# Engineering a nanobody against a YopX domain protein

A tryptophan sits between an aspartate and a phenylalanine on one strand of the target, a YopX protein domain-containing protein from Bacteroidota. Its broad indole ring lies in a stretch of sequence rich in both aromatic and acidic side chains.

Target sequence: MCLKDNADQFKKWTKVSLEGECGVIVDIKGLSTIIRWDTPKENDFEDWFSCWGTFIEMGGEIIDKDYKFVFINDNGTLKK

The binder was a nanobody of 122 residues, with three variable loops, CDR1, CDR2 and CDR3, mounted on a framework.

Starting sequence: EVQLLESGGGEVQPGGSLRLSCAASGSTFSGSTDSWYRQAPGKQREWVSTIFDSGRIYYAESVKGRFTISRDNAKNTLYLQMSSLRAEDTAVYYCARFDYDVDDPDNFGFYWGQGTLVTVKP

Here is the predicted structure of the unmutated complex.
Amino acid sequence: MCLKDNADQFKKWTKVSLEGECGVIVDIKGLSTIIRWDTPKENDFEDWFSCWGTFIEMGGEIIDKDYKFVFINDNGTLKK
Amino acid sequence: EVQLLESGGGEVQPGGSLRLSCAASGSTFSGSTDSWYRQAPGKQREWVSTIFDSGRIYYAESVKGRFTISRDNAKNTLYLQMSSLRAEDTAVYYCARFDYDVDDPDNFGFYWGQGTLVTVKP
């Protein structure tokens, strides 16, 4: 479940989607893998702990590297 | 050492409700991600719901609208409120915890409970 099996696919700056939300992996430190969700919230981060098998099972996907976020820059910082 | 103990399982009529609990004991880190899984006889273990340290909550489509995950951090206890139960919900329900130090993410633990049986009578 929370395995590193898919670590090569989920690298820093990979864009992802889950449940109609899009985001970007902004940090990887050991097992900690942080997604910044494309929302107007100041700090909408989520640690998935390299649980990418679970992420995929929940319907999560890697999306196009050229996908344009609405609220965040590609580095996860909030626009403006 | 973290230990997880599920409770609240039992027999219930279709349409009934049950509340499962998962009491955690032992070392507490600065964060955790908690999940419920279930396994029916002869079937693969199936993900049910997850609550993240951020408070974000996800449900399997088969239980969405009927099950509610929650967590009481003061009691170190995870809950699953199940309602509108159906025969296909019959399974052993397991809690799982990924317990971690946000300042040292290589310092973590992954734990399973022993399970609690939920039987929805035909």

All structures and outcomes here were computed by a predictive model, not measured. Each design was made from the best one so far, called the parent. Residues are numbered sequentially along each chain, not by an antibody convention.

## Design 1: R56Y

Consider R56Y, which exchanged a positive charge in the binder's CDR2 for an aromatic ring. The starting nanobody could not be placed reliably on the target, so Arg56 had no assignable partners. Relative to this parent, predicted affinity was lowered. The variant's placement was also uncertain, leaving no contacts to explain the loss, and Arg56 was retained.

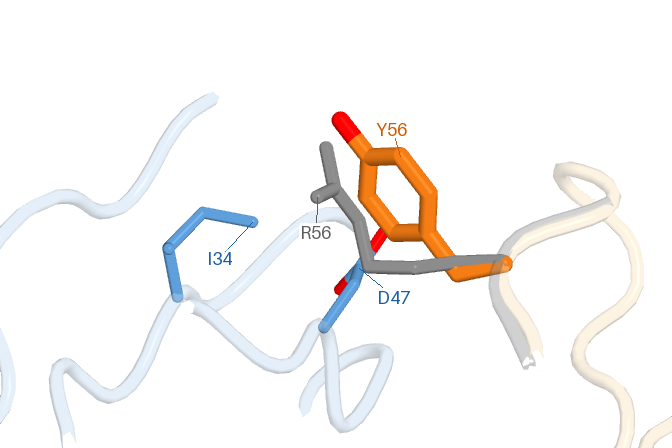
R56Y near target Ile34 and Asp47, with the binders superposed, the old side chain gray, the new one orange and target residues blue. Dashes in these pictures mark polar contacts in a single prediction; the text goes by what most predictions agree on, which may be fewer bonds.

## Design 2: S54N and D106M

S54N replaced a CDR2 hydroxyl with an amide, and D106M replaced a CDR3 acid with a flexible, nonpolar side chain. Neither original residue had known contacts. The variant was predicted to engage the target about as strongly as the parent did. It still lacked a dependable binding orientation, and neither substitution was kept.

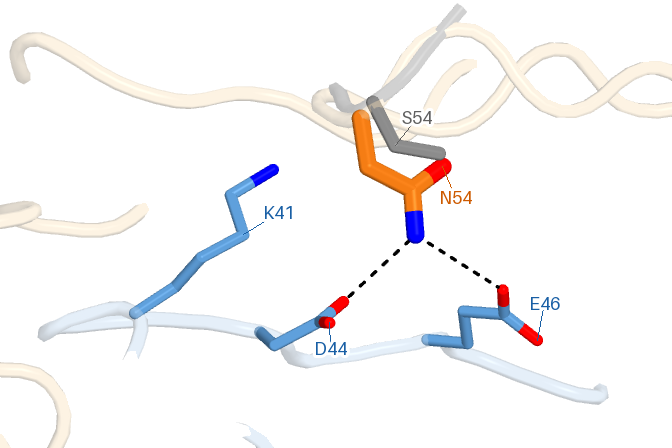
S54N near target Lys41, Asp44 and Glu46, with the binders superposed.

## Design 3: F98L and F110E

F98L and F110E replaced two CDR3 phenylalanines, whose partners were likewise unknown, with a smaller hydrophobic residue and an acid. Given both, the binder was expected to bind the target better.

A defined complex now emerged, in which Leu98 rested against target Phe49 and Glu110 only grazed target Met1. Leucine may have fitted the aromatic strand more easily than a rigid ring, although the substitutions were not tested separately. This design became the parent.

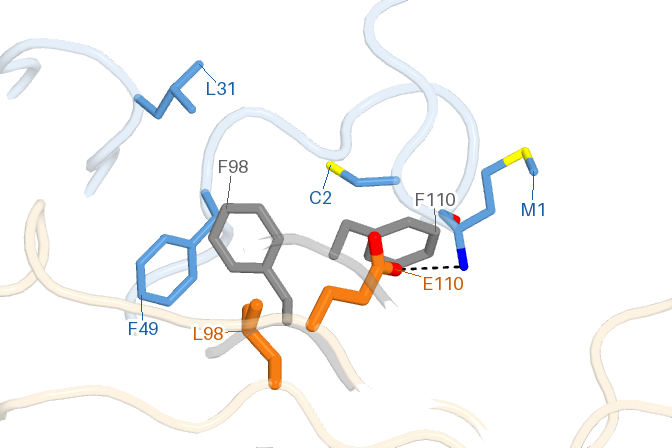
F98L and F110E with target Met1, Cys2, Leu31 and Phe49.

## Design 4: F52M

F52M altered a CDR2 residue whose ring lay against target Glu46 and Trp48. Introducing it left the predicted affinity essentially unchanged. Met52 touched the same residues, suggesting that a flexible hydrophobic chain could stand in for the ring in this orientation. New contacts elsewhere, including a hydrogen bond from binder Tyr37 to target Thr54, brought no net benefit, and Phe52 stayed.

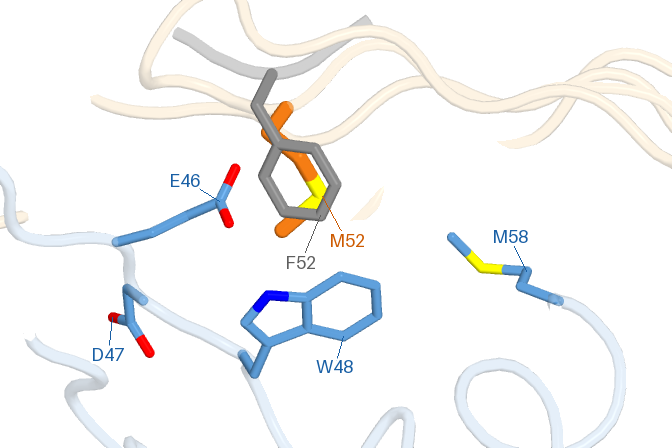
F52M with target Glu46, Asp47, Trp48 and Met58.

## Design 5: S54N

Consider S54N alone, in a parent whose Ser54 formed a hydrogen bond with target Glu46. Modelled affinity was neither clearly raised nor lowered. Asn54 bonded to the backbone of target Phe45 instead, and binder Glu110 to that of target Cys2, while binder Arg56 lost its salt bridge with target Glu21. Gains and losses apparently balanced, and the parent was retained.

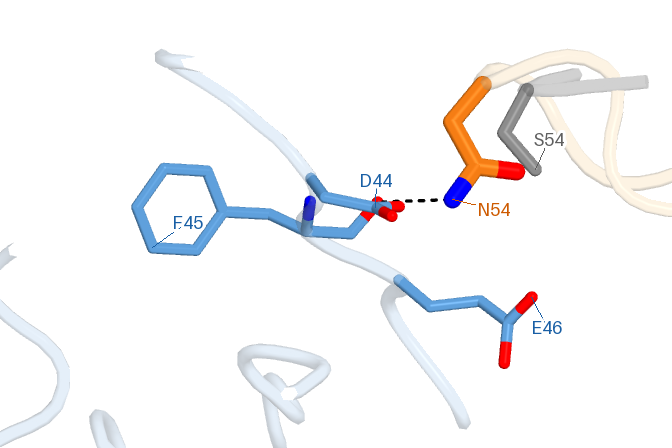
S54N with target Asp44, Phe45 and Glu46.

## Design 6: Y100H and N107L

Y100H put a smaller ring into CDR3, and N107L made another position in that loop hydrophobic. Neither Tyr100 nor Asn107 had touched the target consistently. In the prediction, this variant engaged the target more strongly than the parent did.

His100 settled against target Trp48, Leu107 found no lasting partner, and the nanobody shifted. Binder Thr33 in CDR1 gained a hydrogen bond to the Trp48 backbone, while binder Phe52 left target Glu46 and reached Phe49 and Met58. Binder Ser54 and Arg56 gave up their links to target Glu46 and Asp44, respectively. Better burial of nonpolar surface may have outweighed those losses, but neither substitution can take sole credit. Both were carried forward.

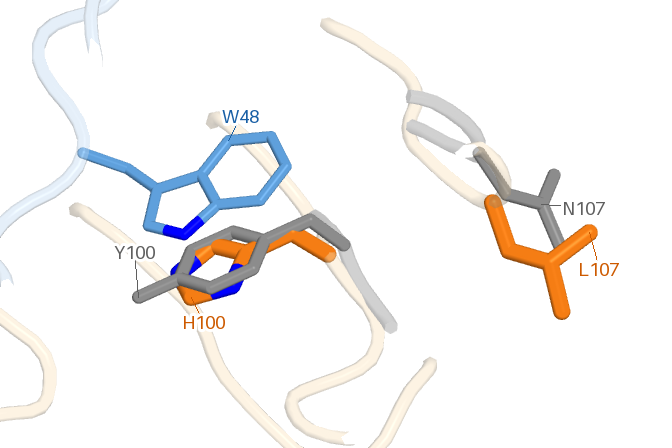
Y100H and N107L with target Trp48, with the binders superposed.

## Design 7: R56M

R56M removed the charge from binder Arg56, which by now formed salt bridges with target Glu21 and Asp47 and leaned on Trp37. With this substitution, the binder was expected to bind far worse. No reliable complex remained. Methionine preserves much of arginine's length but cannot pair with carboxylates, so this acidic patch probably required the charged group. Arg56 was kept.

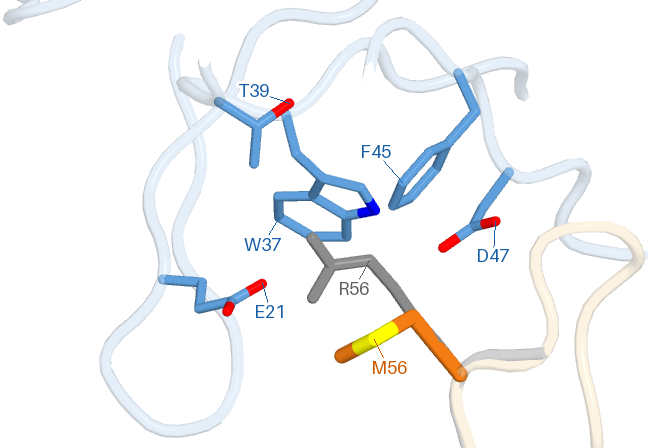
R56M near target Glu21, Trp37 and Asp47, with the binders superposed.

## Design 8: F52M and Y58T

F52M and Y58T removed two rings from CDR2. Phe52 had nestled among target Asp47, Trp48, Phe49 and Met58, and Tyr58 had covered target Leu18 and Glu19. Introducing the pair greatly decreased predicted affinity.

The binder no longer had a trustworthy placement, and the parent stood. Threonine may have been too short to replace tyrosine. Alternatively, Met52, tolerated in design 4, may have suited the shifted interface less well.

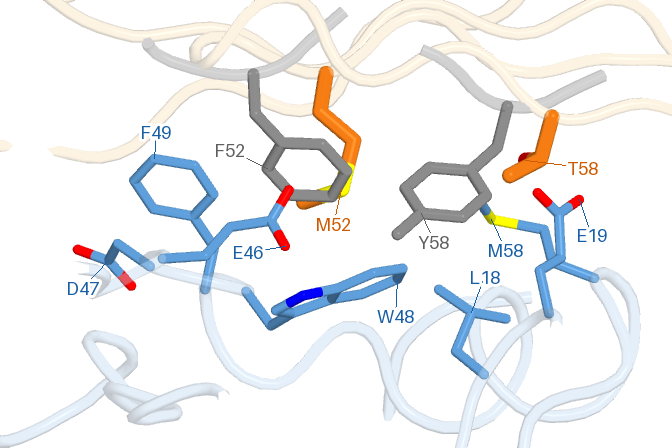
F52M and Y58T with target Leu18, Glu19, Trp48, Phe49 and Met58.

## Design 9: P105R

Consider P105R, at a CDR3 proline that lay against target Lys29 and Trp48. Relative to the parent, computed affinity was raised.

Arg105 preserved those contacts, extended to target Asp27 and Ile34, and formed salt bridges with Asp27 and Glu46. Binder Trp112, in the framework, also met target Met1. Arginine probably suited this site because its long stem could lie along nonpolar surface while its charged tip reached acids that proline could not pair with. This design became the parent.

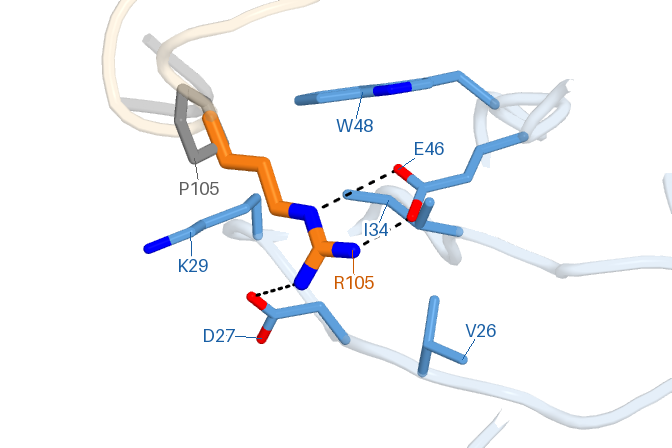
P105R with target Asp27, Lys29, Ile34, Glu46 and Trp48.

## Design 10: F108Y

F108Y added a hydroxyl to a CDR3 ring that touched target Lys29 and Trp48. The variant was modelled as engaging the target about as strongly as the parent did. Tyr108 made no persistent contact, and binder Asp106 lost its salt bridge with Lys29. However, binder Arg105 gained a hydrogen bond to the backbone of target Val26, and the backbone of binder Trp47 bonded to target Glu57. These gains may have compensated, and the substitution was not adopted.

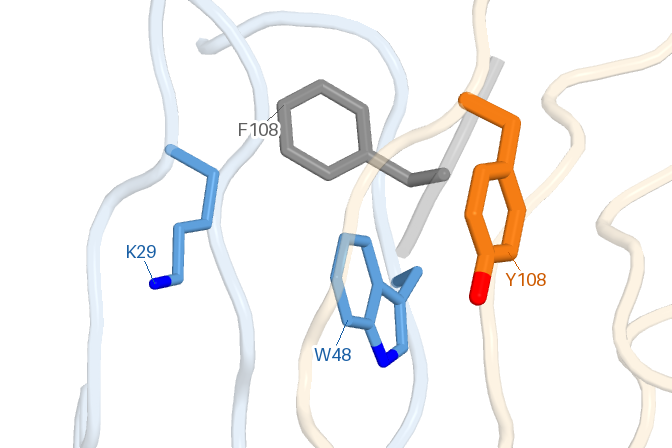
F108Y with target Lys29 and Trp48.

## Design 11: F52I and H100V

F52I and H100V replaced rings in CDR2 and CDR3 with branched aliphatic side chains. Both rings had touched target Trp48, and Phe52 also met target Asp47, Phe49 and Met58. Given this pair, the binder was predicted to bind much worse. Its position on the target became uncertain, perhaps because side chains that branch near the backbone could not reproduce the reach and flat faces of the rings. Their separate effects were unresolved, and both substitutions were discarded.

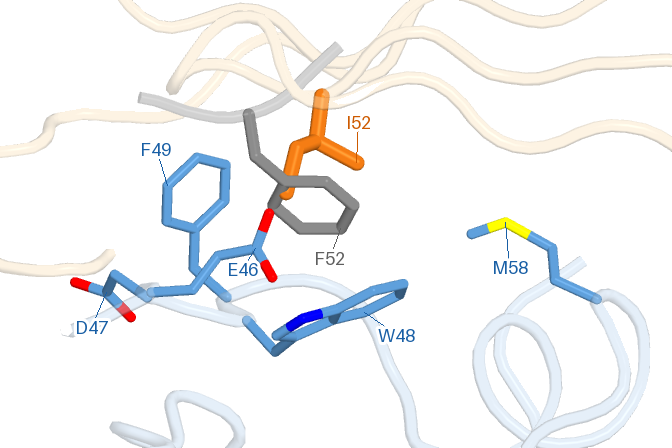
F52I with target Asp47, Trp48, Phe49 and Met58.

## Design 12: D106W

D106W placed a bulky indole in CDR3, where Asp106 had formed a salt bridge with target Lys29. Introducing it left modelled affinity about the same. Trp106 merely brushed target Trp48, and binder Phe108 lost contact with Lys29 and Trp48, while the new hydrogen bonds of design 10 appeared again. The salt bridge and the Phe108 contacts therefore seemed replaceable. The parent was unchanged.

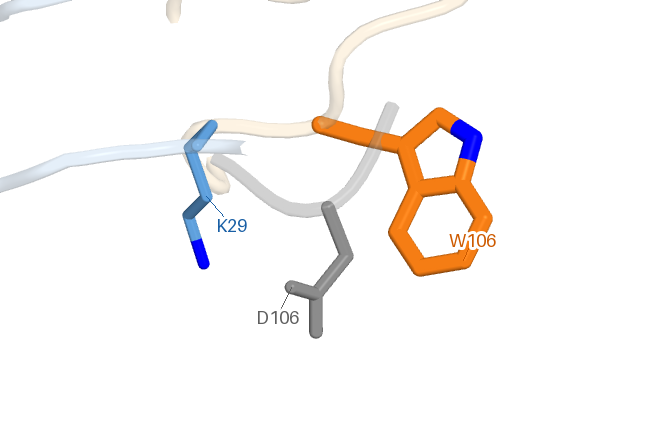
D106W with target Lys29.

## Design 13: Y58N and L98G

Consider Y58N with L98G. The first shortened the CDR2 residue lying over target Leu18 and Glu19, and the second deleted the CDR3 side chain now resting on target Trp48 and Ser50. Relative to the parent, predicted affinity was sharply lowered. No dependable orientation was found, and the pair was dropped. Lost packing at either site, or greater loop flexibility from glycine, could have been responsible.

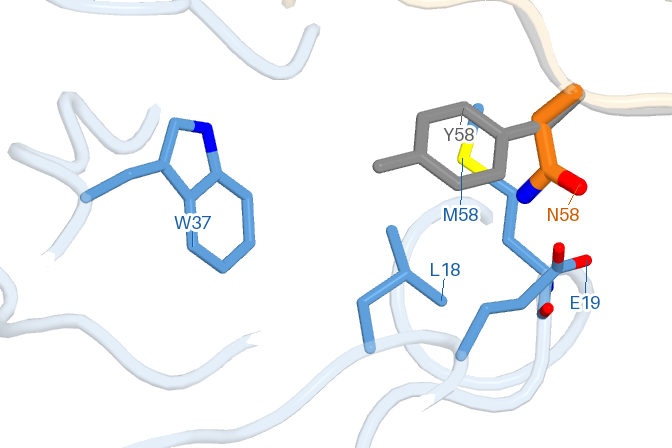
Y58N near target Leu18, Glu19, Trp37 and Met58, with the binders superposed.

## Design 14: F52Y and S54R

F52Y and S54R enlarged two CDR2 residues. Phe52 had contacted target Asp47 through Phe49 and Met58, while Ser54 had touched target Phe45 and hydrogen-bonded to Asp47 through both backbone and side chain. The variant was predicted to engage the target far less strongly than the parent did.

The binder shifted, leaving Tyr52 against target Glu46 and Trp48, and Arg54 against Phe45 without a salt bridge. Binder Thr33 and Leu98 lost their hold on Trp48. Either a hydroxyl in nonpolar surroundings or the bulk of arginine may have displaced the loop. Neither was kept.

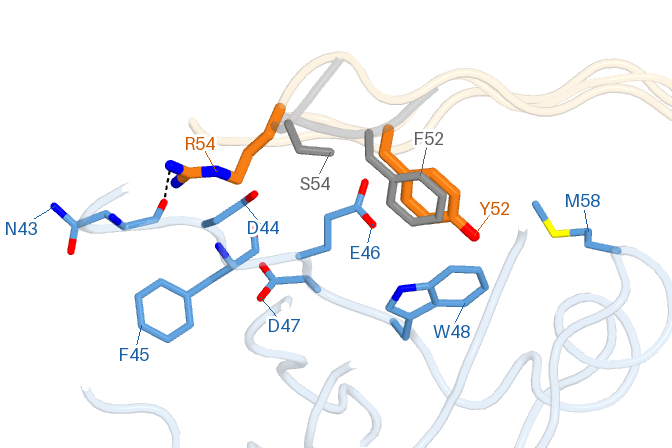
F52Y and S54R with target Phe45, Glu46, Asp47, Trp48 and Met58.

## Design 15: D53Y and S54V

D53Y and S54V changed adjacent CDR2 residues. Asp53 had only skimmed target Phe45 and Asp47, whereas Ser54 lay against the former and bonded to the latter. With both substitutions, the binder was expected to bind far worse. Tyr53 found no stable partner, and Val54 touched target Asp44 instead. Valine has no hydroxyl to offer Asp47, a plausible cause of the loss, though the tyrosine may have contributed. The parent was retained.

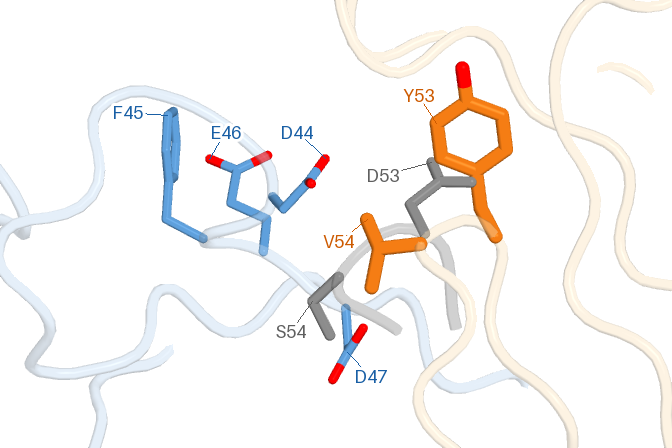
D53Y and S54V with target Asp44, Phe45, Glu46 and Asp47.

## Design 16: Y58D and L98V

Y58D put an acid where binder Tyr58 had covered target Leu18 and Glu19, and L98V shortened the side chain touching target Trp48 and Ser50. Introducing them greatly decreased computed affinity.

Val98 kept leucine's partners, but Asp58 sat close to the similarly charged Glu19, which lost its salt bridge with binder Lys64. Repulsion and the missing ring offered the likeliest explanation, although a cost from valine could not be excluded. Both substitutions were set aside.

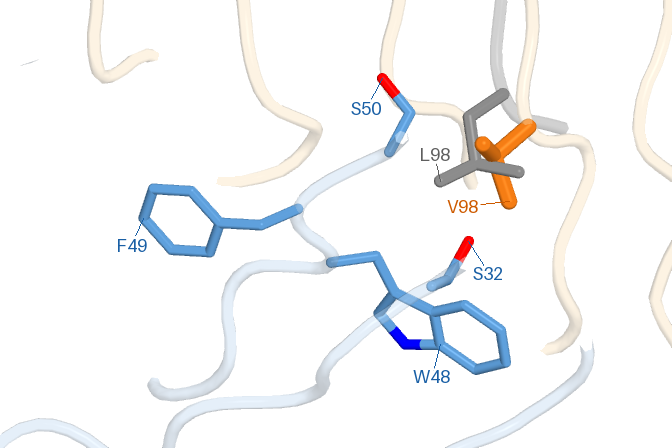
L98V with target Ser32, Trp48, Phe49 and Ser50.

## Design 17: F52W and R105K

Consider F52W and R105K, each of which preserved a chemical class. Binder Phe52 had fitted among target Asp47, Trp48, Phe49 and Met58, and binder Arg105 had bridged target Asp27 and Glu46 while lying against Trp48. Predicted affinity fell far below that of the parent. The complex could no longer be modelled reliably, and the pair was rejected. The indole may have been too large, or lysine unable to match arginine's broad, hydrogen-bonding tip.

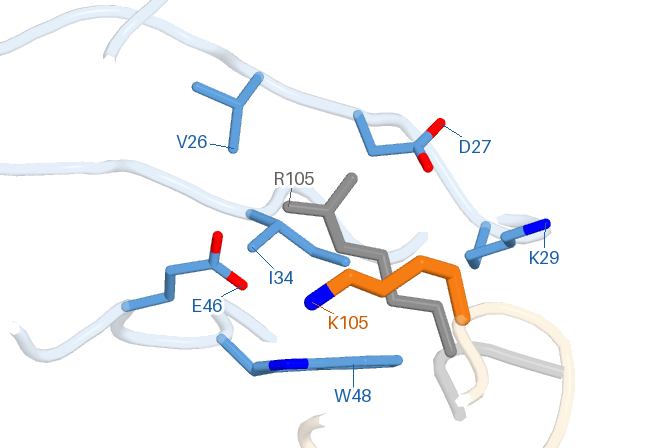
R105K near target Asp27, Lys29, Ile34, Glu46 and Trp48, with the binders superposed.

## Design 18: S54Y and L98N

S54Y put a large ring in place of the serine bonded to target Asp47, and L98N put a polar amide in place of the leucine on target Trp48 and Ser50. In the model, the variant engaged the target less strongly than the parent did.

The nanobody moved, with Tyr54 touching only target Phe45 and Asn98 meeting Phe49. Binder Thr33 switched its hydrogen bond from the backbone of target Trp48 to that of Asp47, and binder Thr50 left target Met58. Crowding in CDR2 or weaker hydrophobic packing in CDR3 could have caused the move. The parent stood.

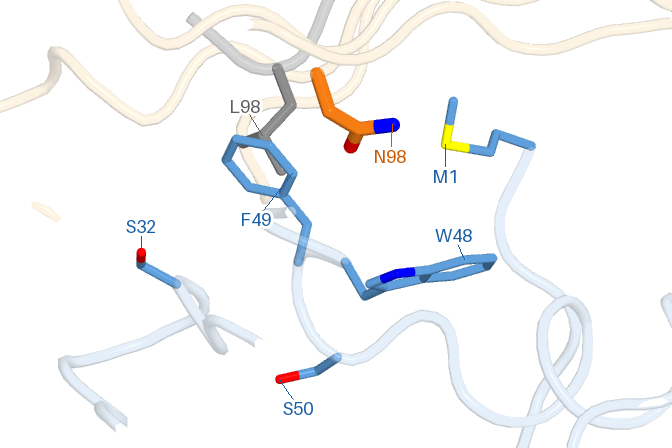
L98N with target Ser32, Trp48, Phe49 and Ser50.

## Design 19: Y58M and L98S

Y58M replaced the ring over target Leu18 and Glu19 with a flexible chain, and L98S replaced the leucine on target Trp48 and Ser50 with a small polar residue. Given these, the binder was predicted to bind much worse.

In a shifted complex, binder Met58 met target Trp48 and the target's own Met58. Ser98 hydrogen-bonded to target Ser32 and Asp47 and touched Phe49, which binder Phe52 no longer reached. The new polar contacts apparently did not repay the disrupted packing, and neither substitution was adopted.

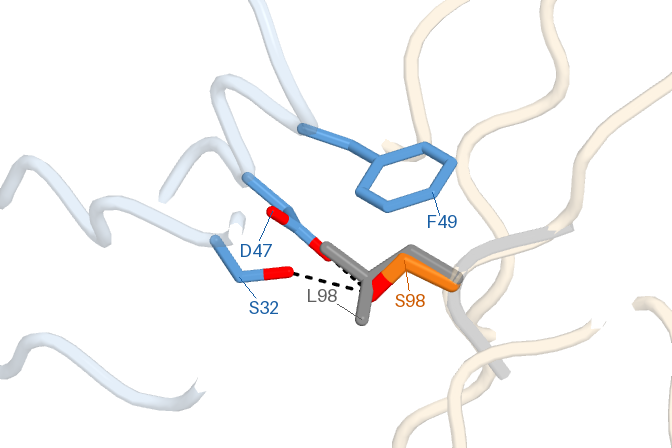
L98S near target Ser32, Asp47 and Phe49, with the binders superposed.

## The resulting nanobody

Design 9 was the best overall, carrying F98L, Y100H, P105R, N107L and F110E, all in CDR3. It was predicted to bind far better than the starting nanobody, although its interface was modelled with only moderate confidence.

Final sequence: EVQLLESGGGEVQPGGSLRLSCAASGSTFSGSTDSWYRQAPGKQREWVSTIFDSGRIYYAESVKGRFTISRDNAKNTLYLQMSSLRAEDTAVYYCARLDHDVDDRDLFGEYWGQGTLVTVKP

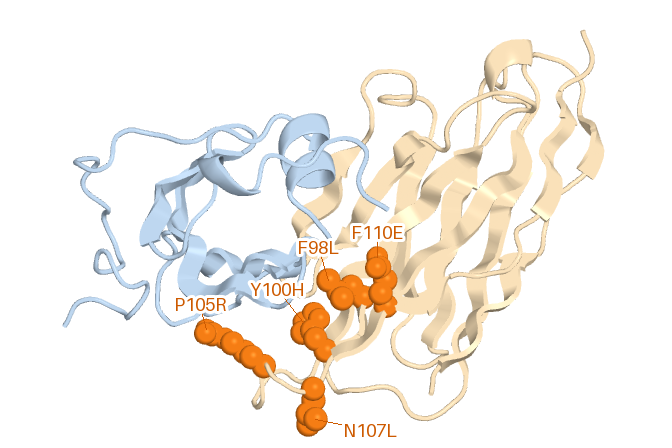
The whole final complex, with the target pale blue, the binder pale orange and side chains that differ from the start as orange spheres.

## What this target wants from a binder

The predictions favored hydrophobic and aromatic packing around target Trp48, supplied by binder Phe52, Leu98 and His100, with Thr33 bonding to the tryptophan's backbone. Binder Trp47 and Thr50 extended this surface onto the target helix bearing Met58, and binder Tyr58 covered target Leu18 and Glu19.

Around that core, they favored positive side chains placed within reach of the target's acids: binder Arg56 for Glu21 and Asp47, Arg105 for Asp27 and Glu46, and Lys64 for Glu19. The two arginines had the clearest support, since each was tested by a single substitution. A small hydrogen-bonding residue suited binder position 54, whereas positions 106 and 108 tolerated the changes tried.

The predictions argued against removing the charge at binder position 56. Less certainly, because the evidence came from paired substitutions, they also disfavored a larger or branched residue at 52, a bulky or nonpolar one at 54, a smaller or polar one at 98, and loss of the ring at 58, including its replacement by an acid beside target Glu19.